Nanobody mutations against TusB

The target is the sulfurtransferase complex subunit TusB from Buchnera aphidicola.

Target sequence: MLHILSNSPFKIDISVMFNMLSSQDGLIALQDGVLIALNNNFFISDLIKYSKNIYVLQEDVLIRGISDNISSKIKLINYCEFVTLTEKYNKFINW

Starting nanobody, numbered sequentially like the target: QVQLQESGGGLVQPGGSLRLSCAASGTIISYDVLGWYRQAPGKERELVASILREGWEIYAESVEGRFTISRDNVKNTLYLQMNSLKPEDTAMYYCRDLFTNSWGQGTQVTVSS

Backbone model:
């Protein structure tokens, strides 16, 4: 399953997303969802515990001006890589 | 629920042009990432073009310079302008919403003399 996080983790019940995330799932954060990847963020340690397939869209980090604040534990991917990522899964859930 | 409906396919001679349309409902397409895919007989479905936002598009190498993806946010419609068509462009063309993995039913494009 691919989880698409487009809303800020500070504006949703993020614990529901963690409860549904499995080690076989992927997560891509984009739009305001990229805030989940901030360095001083409690969410990072919980996220990496559940899955190793955690990605953040570089383009949305850049336009928000937060590139220097993104955790080194999270892989940034570009738009081309995002398109390819979406082709690897058949079930999607949006947050 | 996202629903996608393609139109504008048909039979065209080599060098001709077609414009494909994809009408969307159940989503506001300006918030999503959208794409066109195609599947020729006996081949796997392949990406033709995708749009993140205006100025942020990608194209398959085989169509770059000939095809243009765009969207009309007022009509909630995705477009593919197809110029300088070749027999190799013959395929079923599908619209996709990359956020929901929603697909249209396809429109046939046939390029033949």
């Amino acid at each position: 399953m691919l989880h698409i996080l487009s809303n800020s983790p500070f504006k949703i019940d993020i614990s529901v997303m963690f409860n549904m995330l499995s080690s076989q799932d992927g997560l891509i954060a984009l739009q305001d969802g990229v805030l989940i990847a901030l360095n001083n963020n409690f969410f990072i340690s919980d996220l990496i515990k559940y899955s190793k397939n955690i990605y953040v869209l570089q383009e949305d980090v850049l336009i928000r001006g937060i590139s220097d604040n993104i955790s080194s534990k999270i892989k940034l991917i570009n738009y081309c890589e995002f398109v390819t990522l979406t082709e690897k899964y058949n079930k999607f859930i949006n947050w | 629920q996202v629903q996608l409906q393609e139109s504008g396919g048909g039979l065209v001679q080599p060098g001709g042009s077609l414009r494909l349309s994809c009408a969307a409902s159940g989503t506001i397409i300006s918030y999503d990432v959208l794409g066109w895919y195609r599947q020729a007989p006996g081949k796997e479905r392949e990406l033709v073009a995708s749009i993140l936002r205006e100025g942020w598009e990608i194209y398959a190498e085989s169509v770059e310079g000939r095809f243009t993806i765009s969207r009309d946010n007022v009509k909630n419609t995705l477009y593919l302008q197809m110029n300088s068509l070749k027999p190799e462009d013959t395929a079923m063309y599908y619209c996709r919403d990359l956020f929901t993995n929603s697909w249209g039913q396809g429109t046939q494009v046939t390029v033949s003399s």

All structures and binding changes here come from computer modelling of the interface, not from measurement.

Trial 1. What does L52N, in the nanobody's CDR2, do to binding?

Prediction: It is expected to reduce affinity. Asparagine still lies against target Y79, but the backbone hydrogen bonds from binder positions 50 to 52 to that tyrosine disappear. Binder D32 takes over from Y31 in bonding to target Q31. A nonpolar leucine probably seats the loop better beside the aromatic ring. The starting design remains the parent, the design on which mutations are made and against which they are judged.

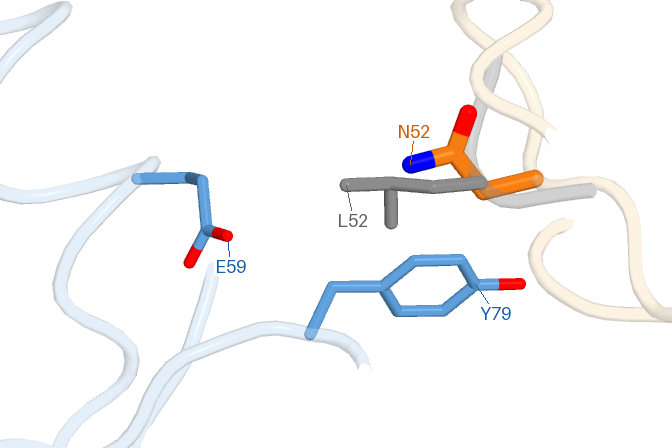
L52N near target E59 and Y79, with the old side chain gray, the new one orange and target residues blue. Each close-up shows one of several predicted models, with close polar atoms joined by dashes; a bond that most other predictions lack is treated as absent in the text.

Trial 2. How does S50Y/L98Y, which puts tyrosines in CDR2 and CDR3, fare?

Prediction: The pair is predicted to impair binding severely. In the parent, S50 hydrogen-bonds to target Y79, and L98 rests on target F82 and V83. The variant cannot be placed reliably on the target. Either larger side chain could crowd the interface, and both are discarded.

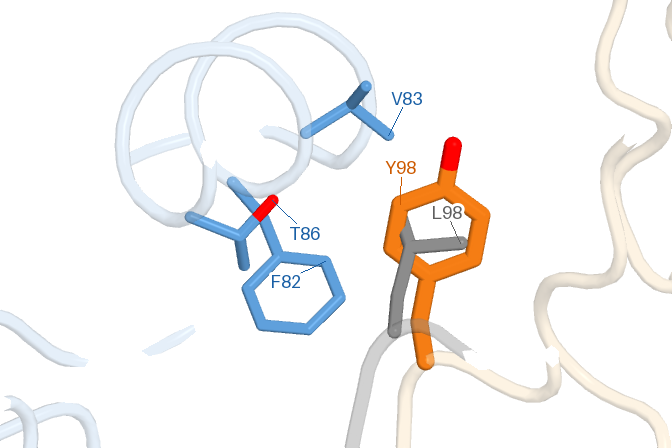
L98Y with target F82, V83 and T86.

Trial 3. What follows from Y31L/I58L, in CDR1 and CDR2?

Prediction: Affinity is expected to fall. Position 31 loses its backbone hydrogen bond to target Q31 and makes no lasting contact. L58 keeps isoleucine's contacts with target Y79 and C80 but not V83. The cost cannot be divided between the mutations, and neither is kept.

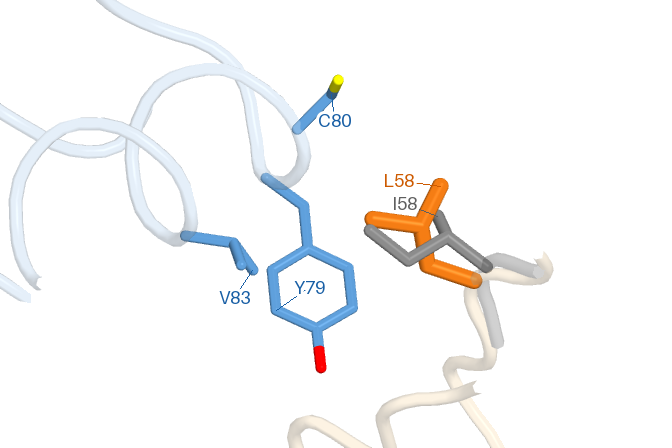
I58L with target Y79, C80 and V83.

Trial 4. What is the effect of R96Y in CDR3?

Prediction: A large reduction in affinity is expected. R96 lies against target T86 and hydrogen-bonds to both its side chain and its backbone. With tyrosine, no dependable binding arrangement emerges. A rigid ring with one hydroxyl probably cannot replace arginine's flexible reach and multiple donors, so R96 stays.

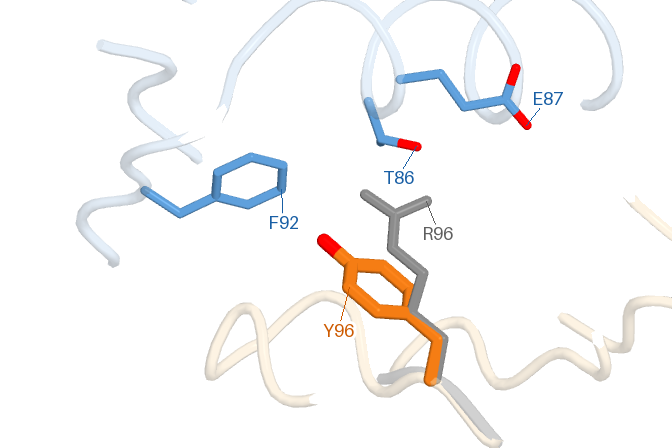
R96Y laid onto the parent's pose, with target T86, E87 and F92.

Trial 5. How does the CDR3 mutation L98I compare with the parent?

Prediction: It is predicted to impair binding greatly. Isoleucine retains contact with target F82 and V83 and adds T86. Around it, however, binder R96 no longer rests against T86, and binder F99 leaves F82. Branching next to the backbone may displace these neighbours, even though the side chain is just as hydrophobic. L98 is retained.

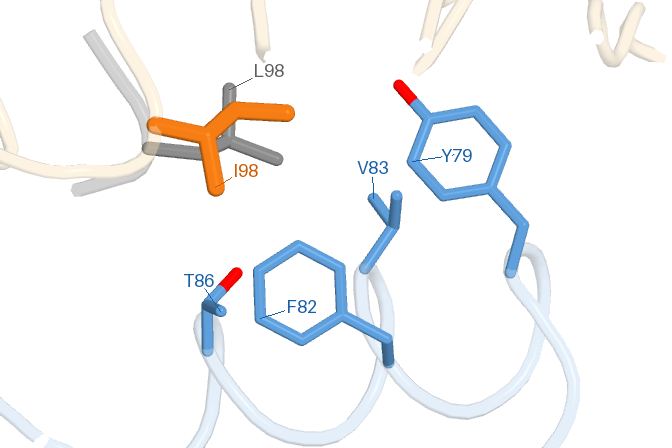
L98I with target Y79, F82, V83 and T86.

Trial 6. What happens with L98I/T100S, both in CDR3?

Prediction: Affinity is again expected to drop sharply. I98 touches target F82, V83 and T86 as before. T100 only grazes target F92 and N94, and serine makes no steady contact. Binder Y31 and S50 also lose backbone hydrogen bonds. Since L98I alone does poorly, it probably accounts for much of the decline. Neither mutation is kept.

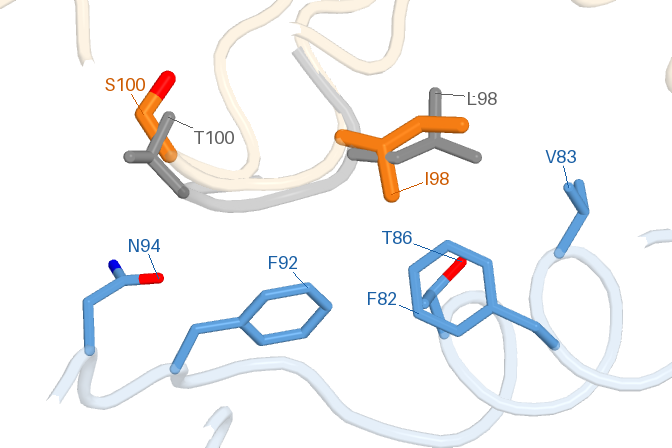
L98I/T100S with target F82, V83, T86, F92 and N94.

Trial 7. What does I58M do in CDR2?

Prediction: The mutation is expected to reduce affinity. Methionine meets the same target residues as isoleucine, Y79, C80 and V83, so the contacts do not explain the result. Its more flexible chain may fit this helical surface less snugly. The parent is unchanged.

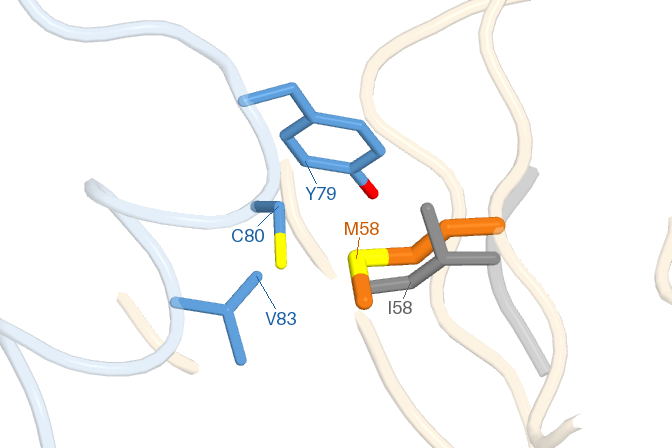
I58M with target Y79, C80 and V83.

Trial 8. How does Y31R, in CDR1, affect binding?

Prediction: It is predicted to improve binding. Arginine keeps the backbone hydrogen bond to target Q31 and adds no contact, while binder I58 slips off target V83. The contacts leave the gain unexplained, though a charged side chain may suit an exposed position. The Y31R design becomes the parent.

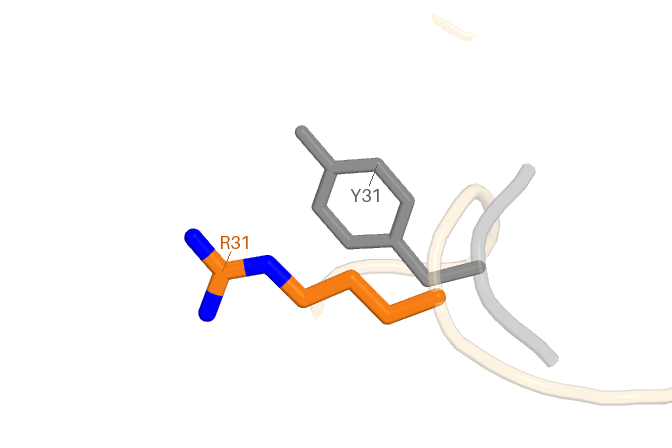
Y31R, with no target residue close enough to be drawn.

Trial 9. What comes of W56Y/F99L, in CDR2 and CDR3?

Prediction: Together they are expected to enhance affinity. Y56 lies against target E59, as tryptophan does. L99 keeps the contact with target L30 and the backbone hydrogen bond to N94, but gives up phenylalanine's contacts with I4, Q31 and F82.

Elsewhere, binder R53 gains a hydrogen bond to the target E59 backbone and I58 returns to V83, while V33 leaves F82 and S50 loses its backbone bond to Y79. Smaller side chains may let the loops settle better, but neither mutation can be credited alone. Both join Y31R in the parent.

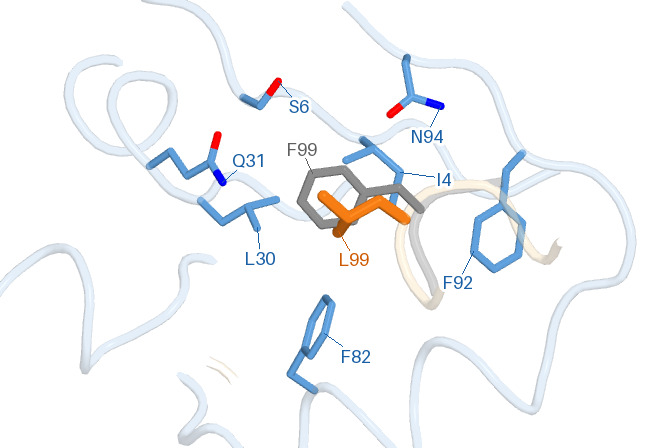
F99L with target I4, L30, Q31, F82, F92 and N94.

Trial 10. How does the CDR2 pair L52W/I58K fare?

Prediction: Binding is predicted to be badly impaired. The parent's L52 nestles against target L57, E59 and Y79, and I58 covers Y79, C80 and V83. The variant has no trustworthy placement. Tryptophan may be too large for the first site, or lysine's charge may be unwelcome at the largely nonpolar second. Both are dropped.

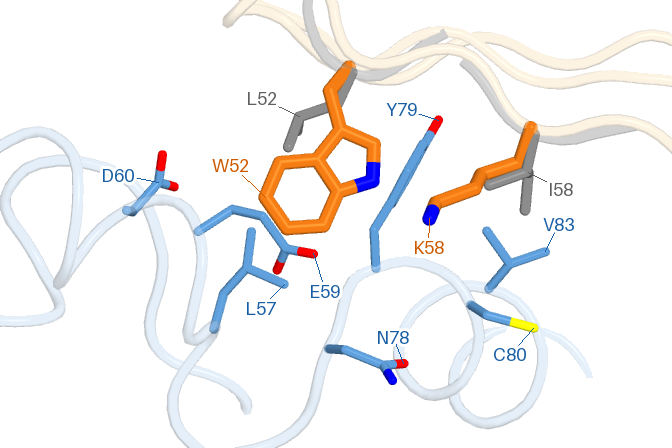
L52W/I58K laid onto the parent's pose, with target L57, E59, Y79, C80 and V83.

Trial 11. What is the result of L52I/R96G, in CDR2 and CDR3?

Prediction: The pair is expected to reduce affinity greatly. The model finds no convincing complex. Glycine removes the side chain that bonds to target T86, and isoleucine changes the shape presented to target L57, E59 and Y79. Trial 4 makes the loss of arginine a plausible cause, but L52I may contribute. The parent stands.

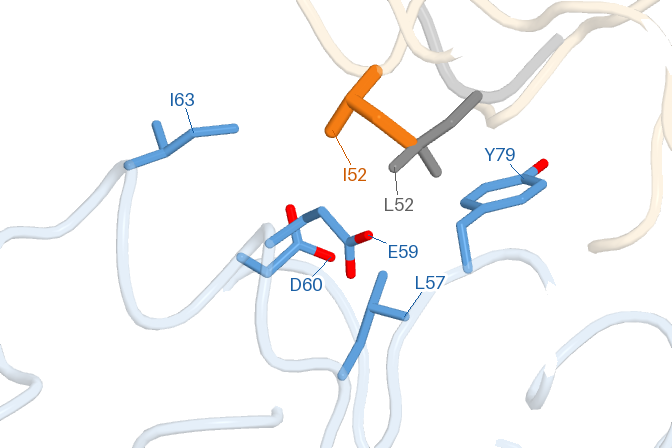
L52I with target L57, E59, D60, I63 and Y79.

Trial 12. What does I51L/L98F, in CDR2 and CDR3, change?

Prediction: Affinity is expected to stay about the same. L51 preserves the backbone hydrogen bond to target Y79, and F98 meets F82 and V83 as leucine does, although binder I58 loses V83. Phenylalanine is nonpolar and, like leucine, branches farther from the backbone than isoleucine, which may be why it is tolerated here. Neither mutation is adopted.

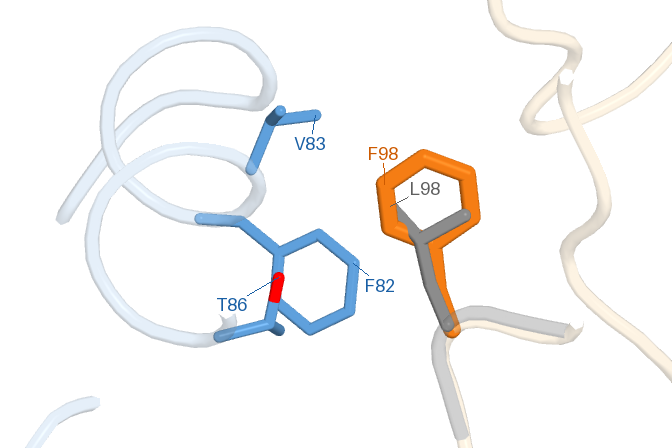
L98F with target F82, V83 and T86.

Trial 13. What follows from L52Y/T100V, in CDR2 and CDR3?

Prediction: They are predicted to impair binding substantially. Y52 keeps target L57 and Y79, and trades E59 for contact and a hydrogen bond with D60. V100, like threonine, only brushes target F92 and N94. Meanwhile, binder R31 and R53 lose their hydrogen bonds to target Q31 and E59, and L98 leaves F82. The bulky tyrosine may shift the interface at a cost its new bond cannot repay, though it is not tested alone. Both are set aside.

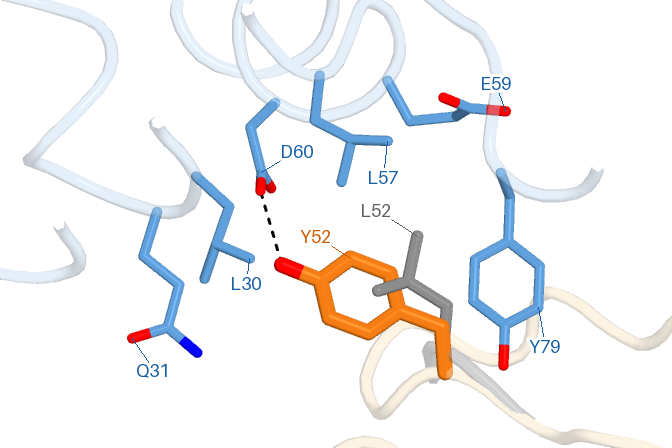
L52Y with target L57, E59, D60 and Y79.

Trial 14. How does Y56V/L99A, in CDR2 and CDR3, compare?

Prediction: A steep fall in affinity is expected. In the parent, Y56 covers target E59 and L99 touches L30. With both shortened, the nanobody's position on the target is uncertain. The smaller side chains may fail to reach these partners, though which matters more is unknown. The parent keeps Y56 and L99.

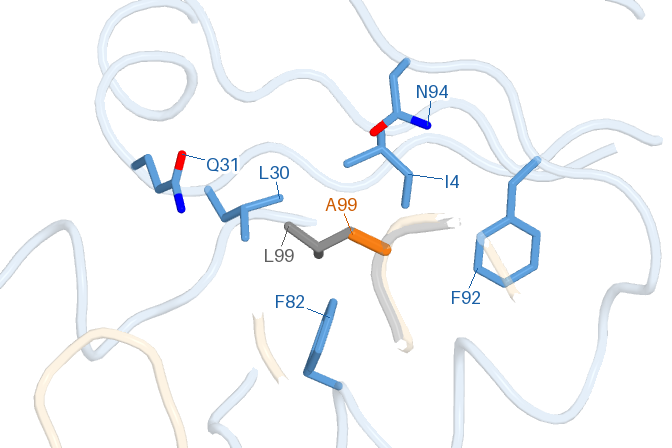
L99A laid onto the parent's pose, with target I4, L30, Q31, F82, F92 and N94.

Trial 15. What does L99W do in CDR3?

Prediction: It is predicted to impair binding severely. Leucine touches target L30 while its backbone bonds to N94, whereas tryptophan yields no reliable complex. Both leucine and phenylalanine are accommodated here, so the larger double ring probably exceeds the available room. L99 stays.

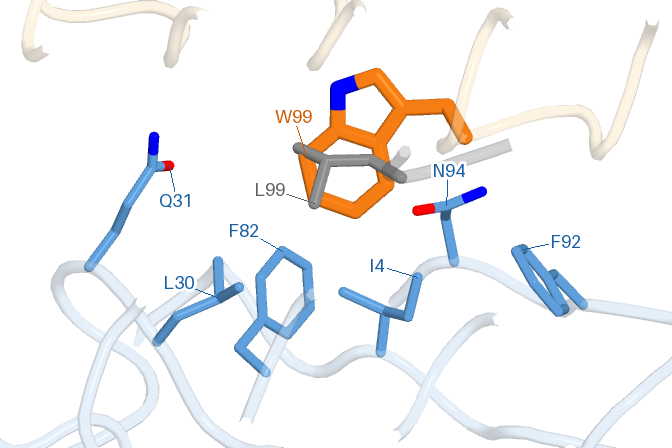
L99W with target I4, L30, Q31, F82, F92 and N94.

Trial 16. What happens with I51L/I58Y, both in CDR2?

Prediction: The pair is expected to reduce affinity markedly. L51 loses the backbone hydrogen bond to target Y79 and hardly reaches it. Y58 retains only C80, losing Y79 and V83. Because I51L is tolerated in trial 12, tyrosine is the likelier cause, perhaps by pushing the loop off the helix. Neither is carried forward.

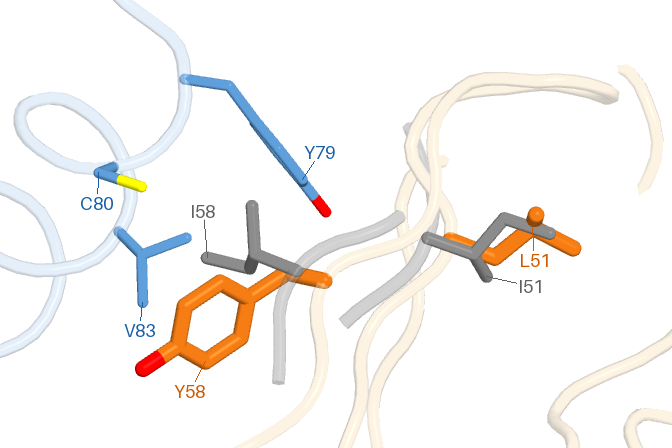
I51L/I58Y with target Y79, C80 and V83.

Trial 17. What is the effect of R31K/N101T, in CDR1 and CDR3?

Prediction: Binding is predicted to be strongly impaired. In the parent, R31's backbone bonds to target Q31, while N101 bonds to the N90 backbone and rests on F92. The variant cannot be positioned with confidence. Lysine preserves the charge, but threonine may be too short to replace asparagine's amide. The effects are not separated, and both mutations are dropped.

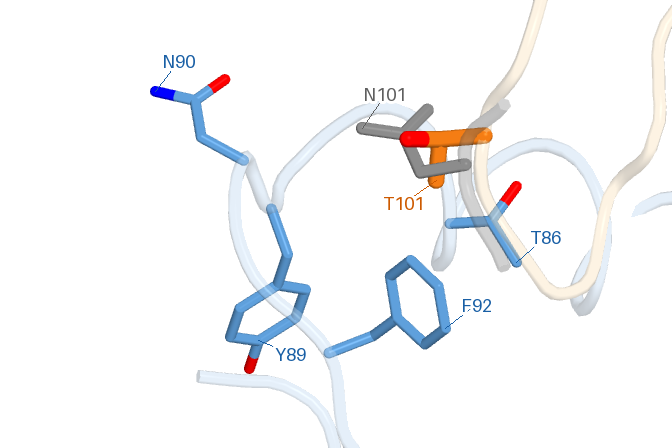
N101T with target T86, Y89, N90 and F92.

Trial 18. How does Y56H, in CDR2, fare?

Prediction: It is expected to leave affinity essentially unchanged. Tyrosine lies against target E59, whereas histidine only skims E59 and Y79. Close contact at this position therefore seems to matter little. The parent keeps Y56.

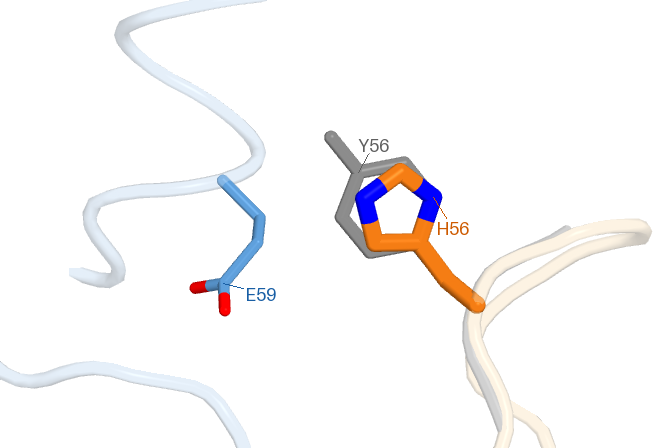
Y56H with target E59.

The best design overall is Y31R/W56Y/F99L. It has a confidently modelled interface and is predicted to bind far better than the starting nanobody.

Final sequence: QVQLQESGGGLVQPGGSLRLSCAASGTIISRDVLGWYRQAPGKERELVASILREGYEIYAESVEGRFTISRDNVKNTLYLQMNSLKPEDTAMYYCRDLLTNSWGQGTQVTVSS

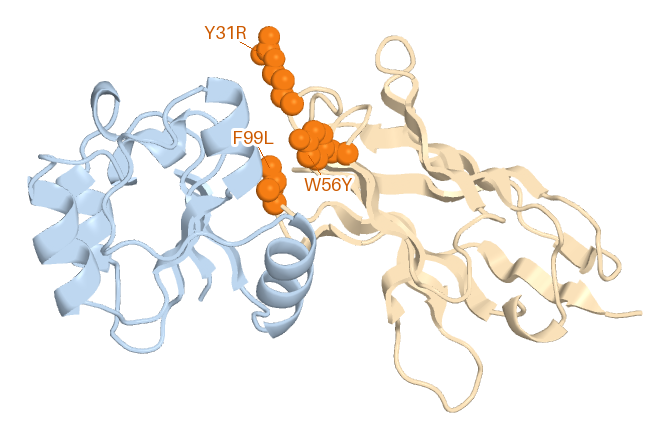
The final complex, with the target pale blue, the binder pale orange and side chains that differ from the start as orange spheres.

The predictions favor a binder that covers the target's Y79, C80, F82 and V83 with moderately sized nonpolar side chains. That means isoleucine at binder position 58, leucine or perhaps phenylalanine at 98, and leucine at 52, with S50 and the backbone of 51 and 52 hydrogen-bonding to target Y79. At 99, leucine suits target L30 while the backbone bonds to N94.

Around this patch, the favored design uses polar side chains: R96 for target T86, N101 for the N90 backbone, R53 for the E59 backbone and a salt bridge with D60, and framework Y37 for E87. The last two binder residues are never varied, so their importance is inferred from contacts alone. Arginine is preferred to tyrosine at 31, and tyrosine or histidine serves at 56.

The predictions argue against replacing R96, and against asparagine at 52, methionine at 58, isoleucine at 98 and tryptophan at 99. Large aromatics at 50, 52 and 58 also look unfavorable, though they appear only in paired mutations. On this surface, a close match of shape seems to count for more than added bulk or extra contacts.